Learning from a minibinder against the bacterial ribosomal protein bS18

The target is bS18, a protein of the small ribosomal subunit in bacteria. Its chain is rich in lysine and arginine, so much of its surface is positively charged.

Target sequence: MAKKAKLKISTRLLRKKARRSSYGSAKRCRFSSGEIPTSAIDYKNVALLKSFITERGKILPARISGTCAQYQRKVAREIKKARAMALLPYASGHAF

The binder is a 90-residue minibinder with a short strand near its start and four helices after it. It carries many acidic residues, a sensible match in charge for a basic partner. Even so, the model cannot settle on a trustworthy placement for this starting design, so no contact can be assigned to any of its residues.

Starting binder: GEEVEIEYDEDNEDYIEDLINLLKDAGLYPMIEDMVYNGIIMDLTVEEVVEDVIKEILGDDDDDEVKNIKLMIKFVVRYLYKRILKKLLQ

Poses and binding effects alike are estimates from modelled structures, and none has been tested at the bench. Each step swaps one or more binder residues in the running best, and the result replaces the running best only if it is predicted to do better.

The first step makes two swaps, D14E in helix 1 and N68E in helix 4. The predicted binding call for the pair against the target is no change, and the starting design stays the running best. There is still no reliable pose, so the contacts cannot say why. D14E only lengthens an acid, while N68E turns a neutral side chain into an acidic one.

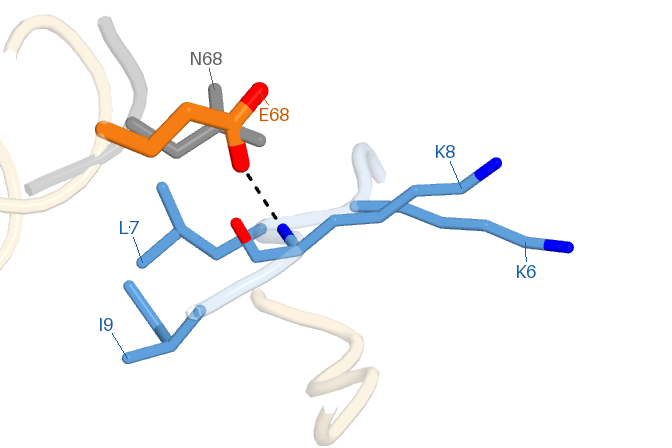
Close-up of N68E, with the old side chain gray, the new one orange, and the target's Lys6, Leu7, Lys8 and Ile9 blue. Here and below, any dashes link polar atoms that lie close in one sampled model; the discussion ignores those that don't recur across predictions.

The next step combines E2D, L44Y and N68E. Per the model, the trio probably enhances recognition of the target, and by a large margin. The binder now has a readable pose. Asp2 forms backbone hydrogen bonds with the target's Thr11 and lies against Arg12. The side chain of Tyr44 hydrogen bonds to the backbone of Ile59 and rests on Pro61. Glu68 sits over Leu7 and Lys8, and its side chain hydrogen bonds to the backbone of Lys8. Tyrosine plausibly helps because it offers both a ring and a polar group, which leucine cannot, but the three swaps are not separated. All three carry forward.

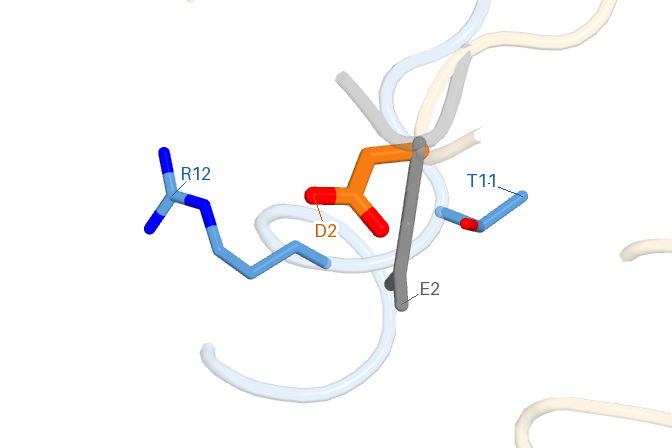
Close-up of E2D, with the old binder laid onto the new pose, beside the target's Thr11 and Arg12.

Step three pairs E5R in the strand with L71Q in helix 4. In this binder, the two together are not predicted to alter binding, so the running best stands. Glu5 had a salt bridge with the target's Lys6 and covered Lys8; Arg5 instead places like charge near Lys6. Gln71 still covers Leu7, as Leu71 did. The lost salt bridge would suggest a penalty, and the contacts do not explain why none appears.

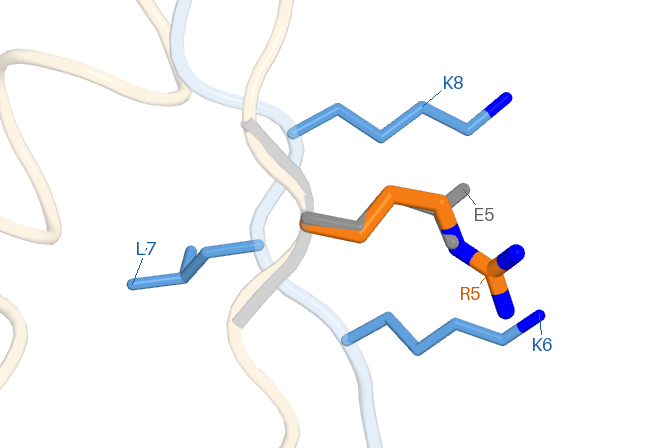
Close-up of E5R beside the target's Lys6, Leu7 and Lys8.

Step four makes E3K and I6F, both in the strand. The predicted binding call is no change from the running best. Glu3 had only light contact with the target's Lys8, Ile9 and Ser10, and Lys3 settles against Ser10. Phe6 keeps the backbone pairing with Leu7 that Ile6 had and adds contact with Ile9. Elsewhere, Glu56 and Ile57 gain backbone hydrogen bonds to Arg20. The likely reading is that position 6 works mainly through its backbone, which a change of side chain can leave in place.

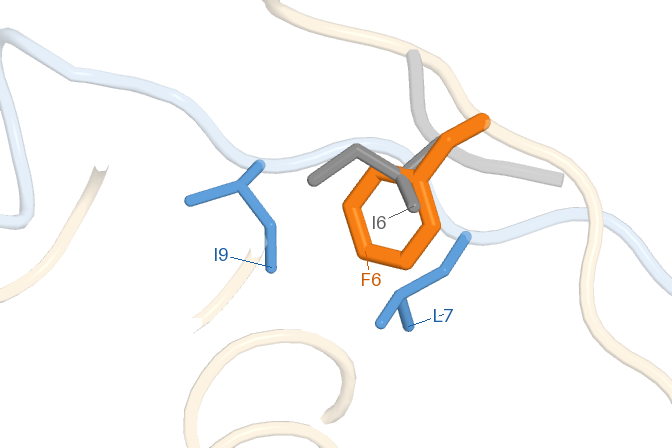
Close-up of I6F beside the target's Leu7 and Ile9.

Step five brings together Y8F, D52E and E65G. Per the model, the set probably impairs recognition of the target, a plain loss against the running best. Tyr8 pairs backbone to backbone with the target's Ala5 and covers Ala5, Lys6 and Leu7; Phe8 loses that pairing and keeps only slight contact with Lys3, Lys4 and Ala5. Glu52 holds the salt bridge that Asp52 made with Arg63 and adds contact with Pro61. Gly65 all but gives up Leu13, which Glu65 covered, presumably because glycine has no side chain to offer. Which swap costs most is unresolved.

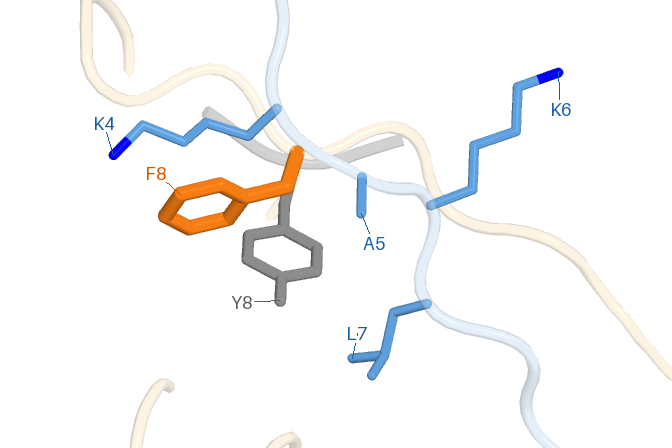
Close-up of Y8F beside the target's Lys4, Ala5, Lys6 and Leu7.

Step six swaps M31E and M35I in helix 2 and Y44D in the loop after it. In this binder, the three together are predicted to reduce binding by a large margin. Met31 and Met35 both lie against the target's Tyr23. Glu31 turns to a salt bridge with Arg63 instead, and Ile35 has no steady contact. Asp44 loses both the hydrogen bond to the backbone of Ile59 and the cover over Pro61. A small acid probably cannot replace what the tyrosine ring provides there, though the step does not isolate it.

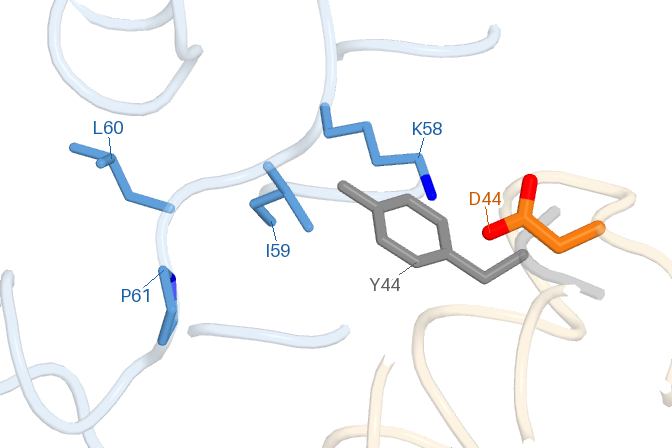
Close-up of Y44D beside the target's Lys58, Ile59, Leu60 and Pro61.

Step seven makes D2I, D34N and E56D. The predicted binding call is a loss, plain rather than large. Ile2 keeps the backbone hydrogen bonds to the target's Thr11 but leaves Arg12. Asn34 stays on Ala69 and gains a hydrogen bond to Arg73. Glu56 hydrogen bonds to Ser21 and to the backbone of Tyr23, and also lies against Tyr23 and Arg63; Asp56 retains only the Ser21 bond. The shorter acid probably reaches less of the surface, but D2I may share the blame.

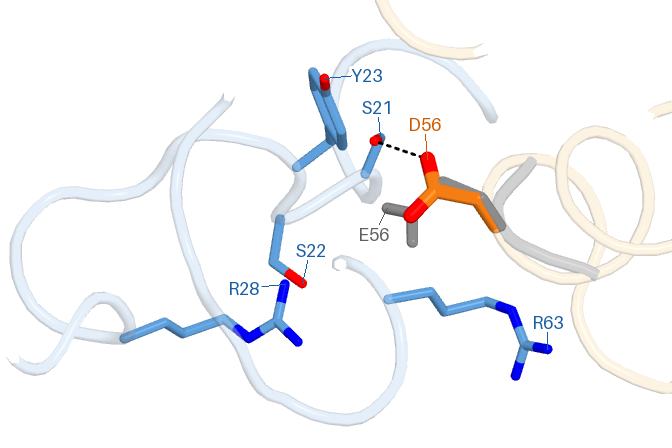
Close-up of E56D beside the target's Ser21, Ser22, Tyr23, Arg28 and Arg63.

Step eight combines G1L, N38D and E65Q. Per the model, the set probably impairs recognition of the target, and heavily. Asn38 hydrogen bonds through its side chain to the backbone of the target's Ala69 and covers Gln72 and Arg73; Asp38 keeps none of this. Gln65 has only a faint hold on Leu13, and Leu1 loses the slight touch Gly1 had on Thr11. The collapse at position 38 is the most visible change, and it may reflect the loss of asparagine's neutral amide.

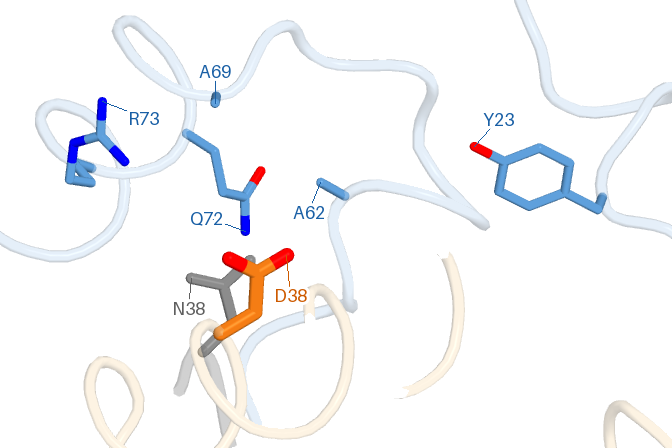
Close-up of N38D beside the target's Tyr23, Ala62, Ala69, Gln72 and Arg73.

Step nine makes E7D, Y37E and L71A. In this binder, the three together are predicted to reduce binding, a plain loss. Asp7 still lies on the target's Lys6, as Glu7 did. Tyr37 covers Arg73, while Glu37 scarcely meets it. Ala71 likewise has little hold on Leu7, which Leu71 covered, probably because alanine is smaller. Either of these last two changes could carry the cost.

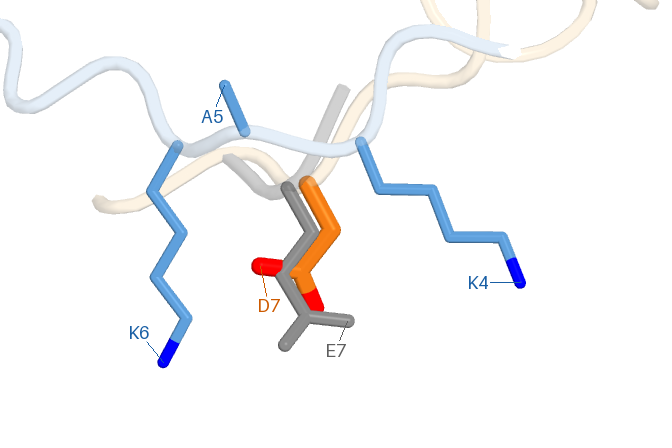
Close-up of E7D beside the target's Lys4, Ala5 and Lys6.

Step ten pairs E3D with F75W. The predicted binding call is no change, and the running best remains as it is. Asp3 gains a salt bridge with the target's Lys8, where Glu3 had only passing contact. Trp75 covers Leu7 just as Phe75 did, which suggests that either large aromatic side chain suits this greasy spot.

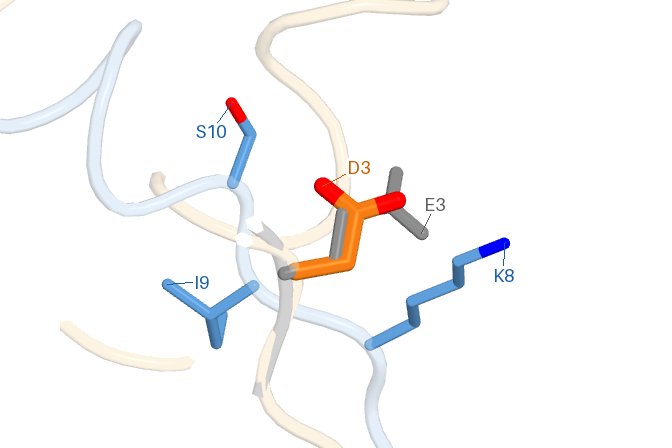
Close-up of E3D beside the target's Lys8, Ile9 and Ser10.

Step eleven makes D2Y, E5L and D34W. Per the model, the trio probably impairs recognition of the target, with a large drop. The reliable pose disappears, and with it the contacts of Asp2 with the target's Thr11 and Arg12, of Glu5 with Lys6 and Lys8, and of Asp34 with Ala69. Two bulky aromatics in place of small acids may crowd the interface, but without a pose this is only a guess.

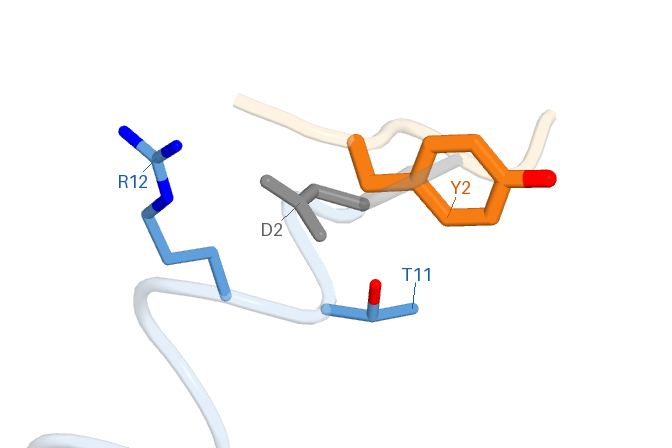
Close-up of D2Y beside the target's Thr11 and Arg12.

Step twelve combines E7W, Y44R and E65K. In this binder, the set is predicted to reduce binding by a large margin, and again no dependable pose survives. Until now Glu7 lay on the target's Lys6, Tyr44 held Ile59 and Pro61, and Glu65 covered Leu13. Arg44, like Asp44 earlier, gives up the aromatic ring, which may be part of the problem; the share of each swap is unknown.

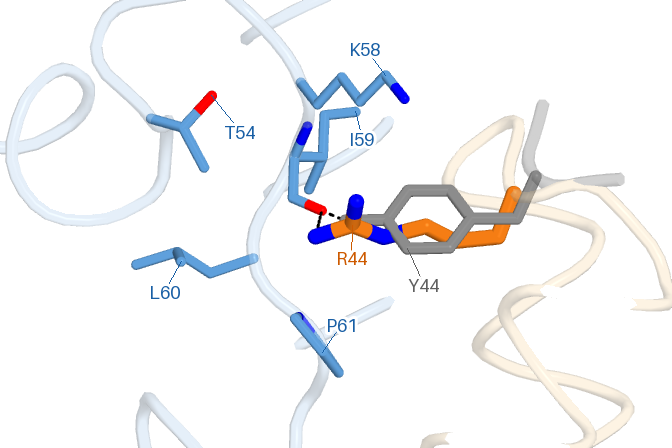
Close-up of Y44R beside the target's Thr54, Lys58, Ile59, Leu60 and Pro61.

Step thirteen pairs N38S with E65S. The predicted binding call is a large loss. Ser38 loses the hydrogen bond to the backbone of the target's Ala69 and only grazes Gln72, Arg73 and Ala76. Ser65 has just a weak hold on Leu13. Nearby, Ile41 loses its backbone hydrogen bond to Lys80, and Glu56 loses its bond to Ser21. As with aspartate, serine lacks the amide of Asn38, a plausible reason for the loss, though position 65 changes in both steps.

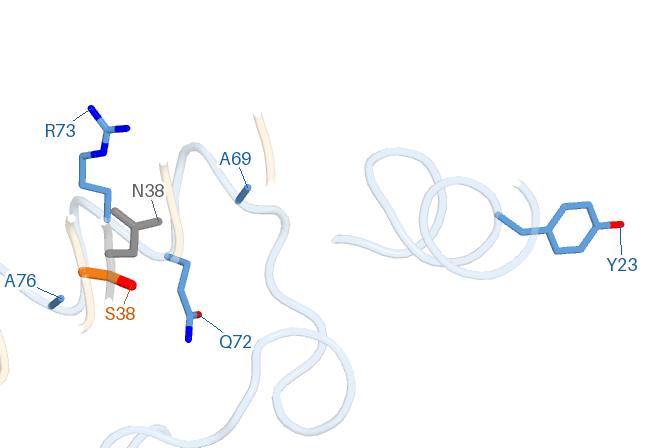
Close-up of N38S beside the target's Tyr23, Ala69, Gln72, Arg73 and Ala76.

Step fourteen makes L28K and L71V. Per the model, the pair probably impairs recognition of the target, again by a large margin. Leu28 nestles against the target's Leu14 and Ala18, while Lys28 has only fleeting contact there and with Lys16. Val71 keeps its place on Leu7. A charged side chain is probably a poor partner for a greasy patch on a basic protein, which makes L28K the likelier culprit, though not a proven one.

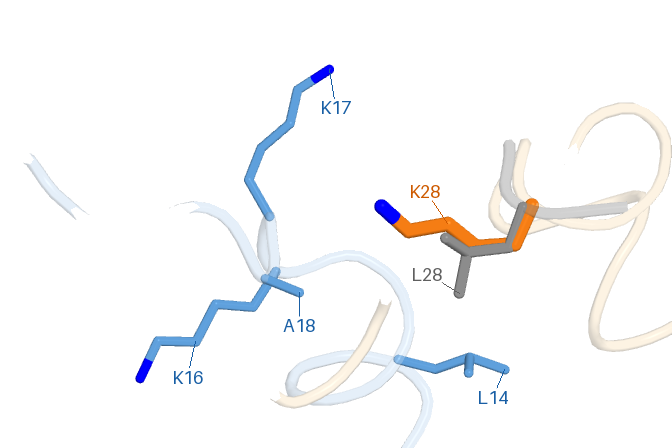
Close-up of L28K beside the target's Leu14, Lys16, Lys17 and Ala18.

Step fifteen combines E48I, L58G and E68F. In this binder, the three together are predicted to reduce binding greatly, and the dependable pose is lost. Glu48 had a salt bridge with the target's Lys58, Leu58 covered Lys17, and Glu68 held Leu7 and Lys8. Removing two acids that face lysines probably weakens the match in charge, but the swaps cannot be ranked.

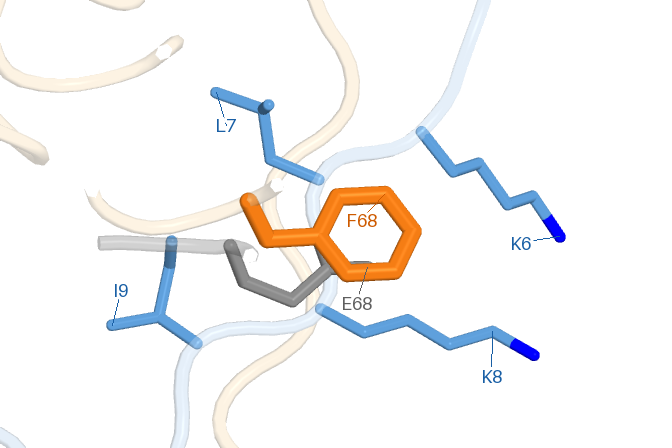
Close-up of E68F beside the target's Lys6, Leu7, Lys8 and Ile9.

Step sixteen returns to M35I and D52E, now as a pair on their own. The predicted binding call is a gain, plain in size, and both swaps join the running best. Ile35 stays against the target's Tyr23, as Met35 did. Glu52 keeps the salt bridge with Arg63 and adds contact with Pro61, perhaps because it is one carbon longer than aspartate. Glu56 pays a little, losing its hydrogen bond to the backbone of Tyr23 and its contact with Arg63. The pair shares the credit.

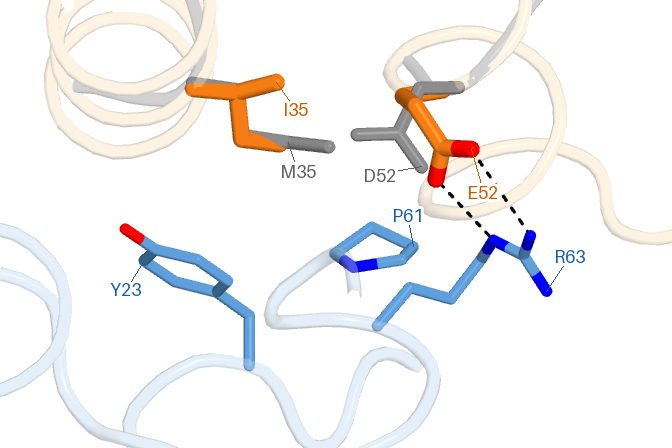
Close-up of D52E and M35I beside the target's Tyr23, Pro61 and Arg63.

Step seventeen makes E56R and L58K, both in helix 3. Per the model, the pair probably impairs recognition of the target, and severely. Glu56 hydrogen bonds to the target's Ser21 and lies on Tyr23; Arg56 merely skims Ser21 and Arg63. Lys58 swaps leucine's cover over Lys17 for a backbone hydrogen bond to it. Two new positive charges facing a basic surface probably repel it.

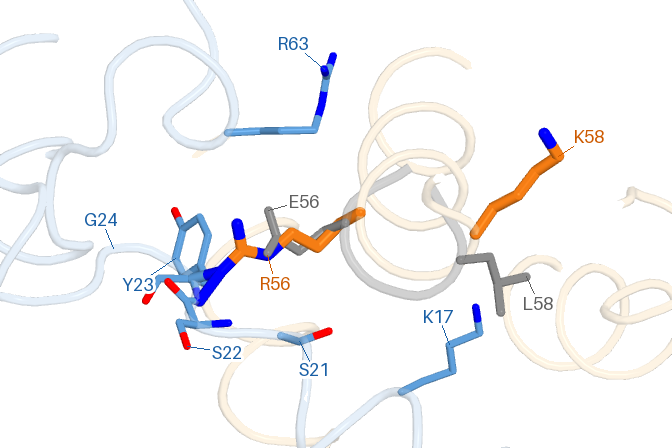
Close-up of E56R and L58K beside the target's Lys17, Ser21, Ser22, Tyr23, Gly24 and Arg63.

Step eighteen pairs E7D with I69V. In this binder, the two together are not predicted to alter binding. Asp7 touches the target's Ala5 and Lys6 only lightly. Val69 holds Leu14 but lets go of Leu13, which Ile69 also covered. Both swaps keep the character of the original side chain, which may be why little changes.

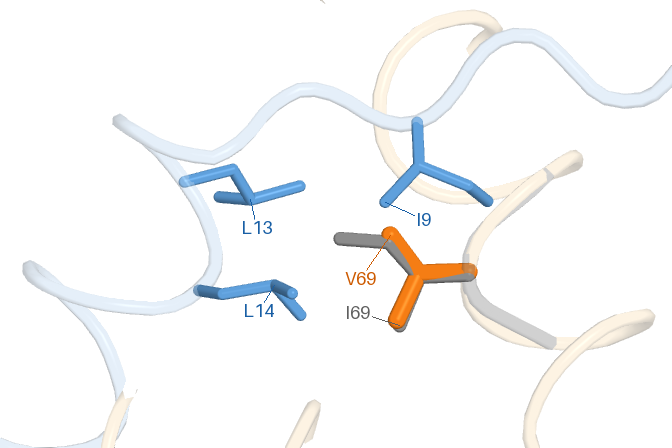
Close-up of I69V beside the target's Ile9, Leu13 and Leu14.

Step nineteen makes E68D and M72L. The predicted binding call is no change, so neither is carried forward. Asp68 keeps the hydrogen bond to the backbone of the target's Lys8 and its contact with Leu7. Leu72 stays on Ile9 but leaves Leu14. Again, acid replaces acid and greasy replaces greasy, which probably preserves most of the fit.

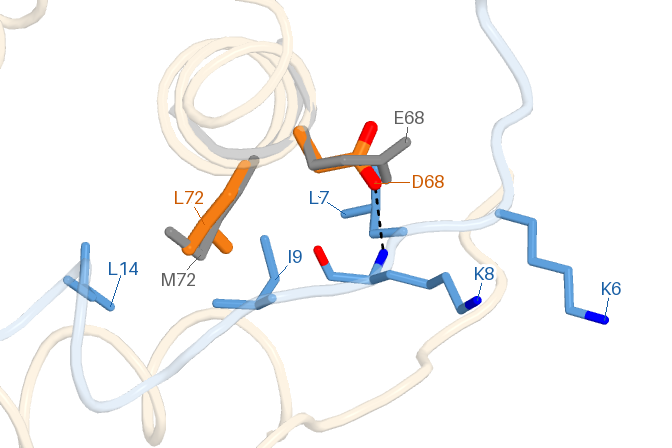
Close-up of E68D and M72L beside the target's Lys6, Leu7, Lys8, Ile9 and Leu14.

The overall best is therefore the design from step sixteen, which carries E2D, M35I, L44Y, D52E and N68E. It is predicted to bind far better than the starting design, and its modelled interface is a confident one.

Final binder: GDEVEIEYDEDNEDYIEDLINLLKDAGLYPMIEDIVYNGIIMDYTVEEVVEEVIKEILGDDDDDEVKEIKLMIKFVVRYLYKRILKKLLQ

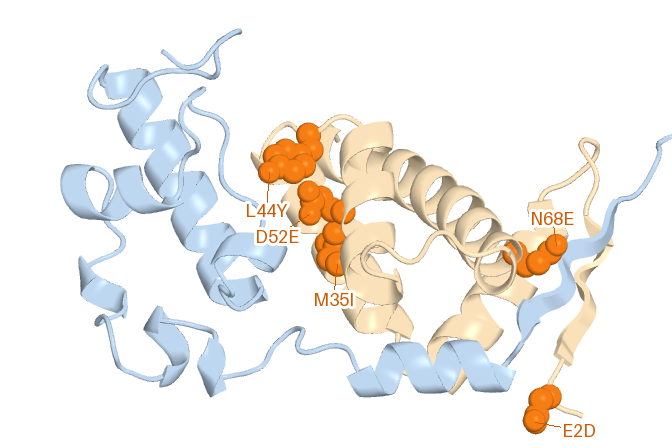
The whole final complex, with the target pale blue, the binder pale orange, and the side chains that differ from the start shown as orange spheres.

For this target, the predictions favor a binder whose first strand pairs with the target's own strand: Val4, Ile6 and Tyr8 bond backbone to backbone with Ile9, Leu7 and Ala5. Side chains at positions 3 and 6 can vary there, while Tyr8 is best kept, since its one replacement comes in a losing step.

Around that strand, the predictions favor acids facing the basic surface. Glu48 pairs with Lys58, Glu52 with Arg63, and Asp43 with Lys80, while Glu56 reaches Ser21 and Tyr23. Position 68 wants an acid, and either length seems to serve. Position 5 is less strict, since arginine is tolerated in one combination.

Greasy side chains belong over the target's Leu7, Ile9, Leu13 and Leu14. Leu28, Ile69, Met72 and Phe75 do this work, and similar replacements at the last three appear harmless. Tyr44 and Asn38 look more particular: every replacement tried at either one comes in a step with a large predicted loss, though always alongside other swaps. Position 65 also appears only in losing steps, so its glutamate is safest left alone.

What to avoid, on these predictions, is new positive charge at positions 28, 56 and 58, bulky aromatics in place of the acids at 2 and 34, and the loss of the ring at 44 or the amide at 38. Because most of these swaps were made in company, they are best treated as strong suspicions rather than settled rules.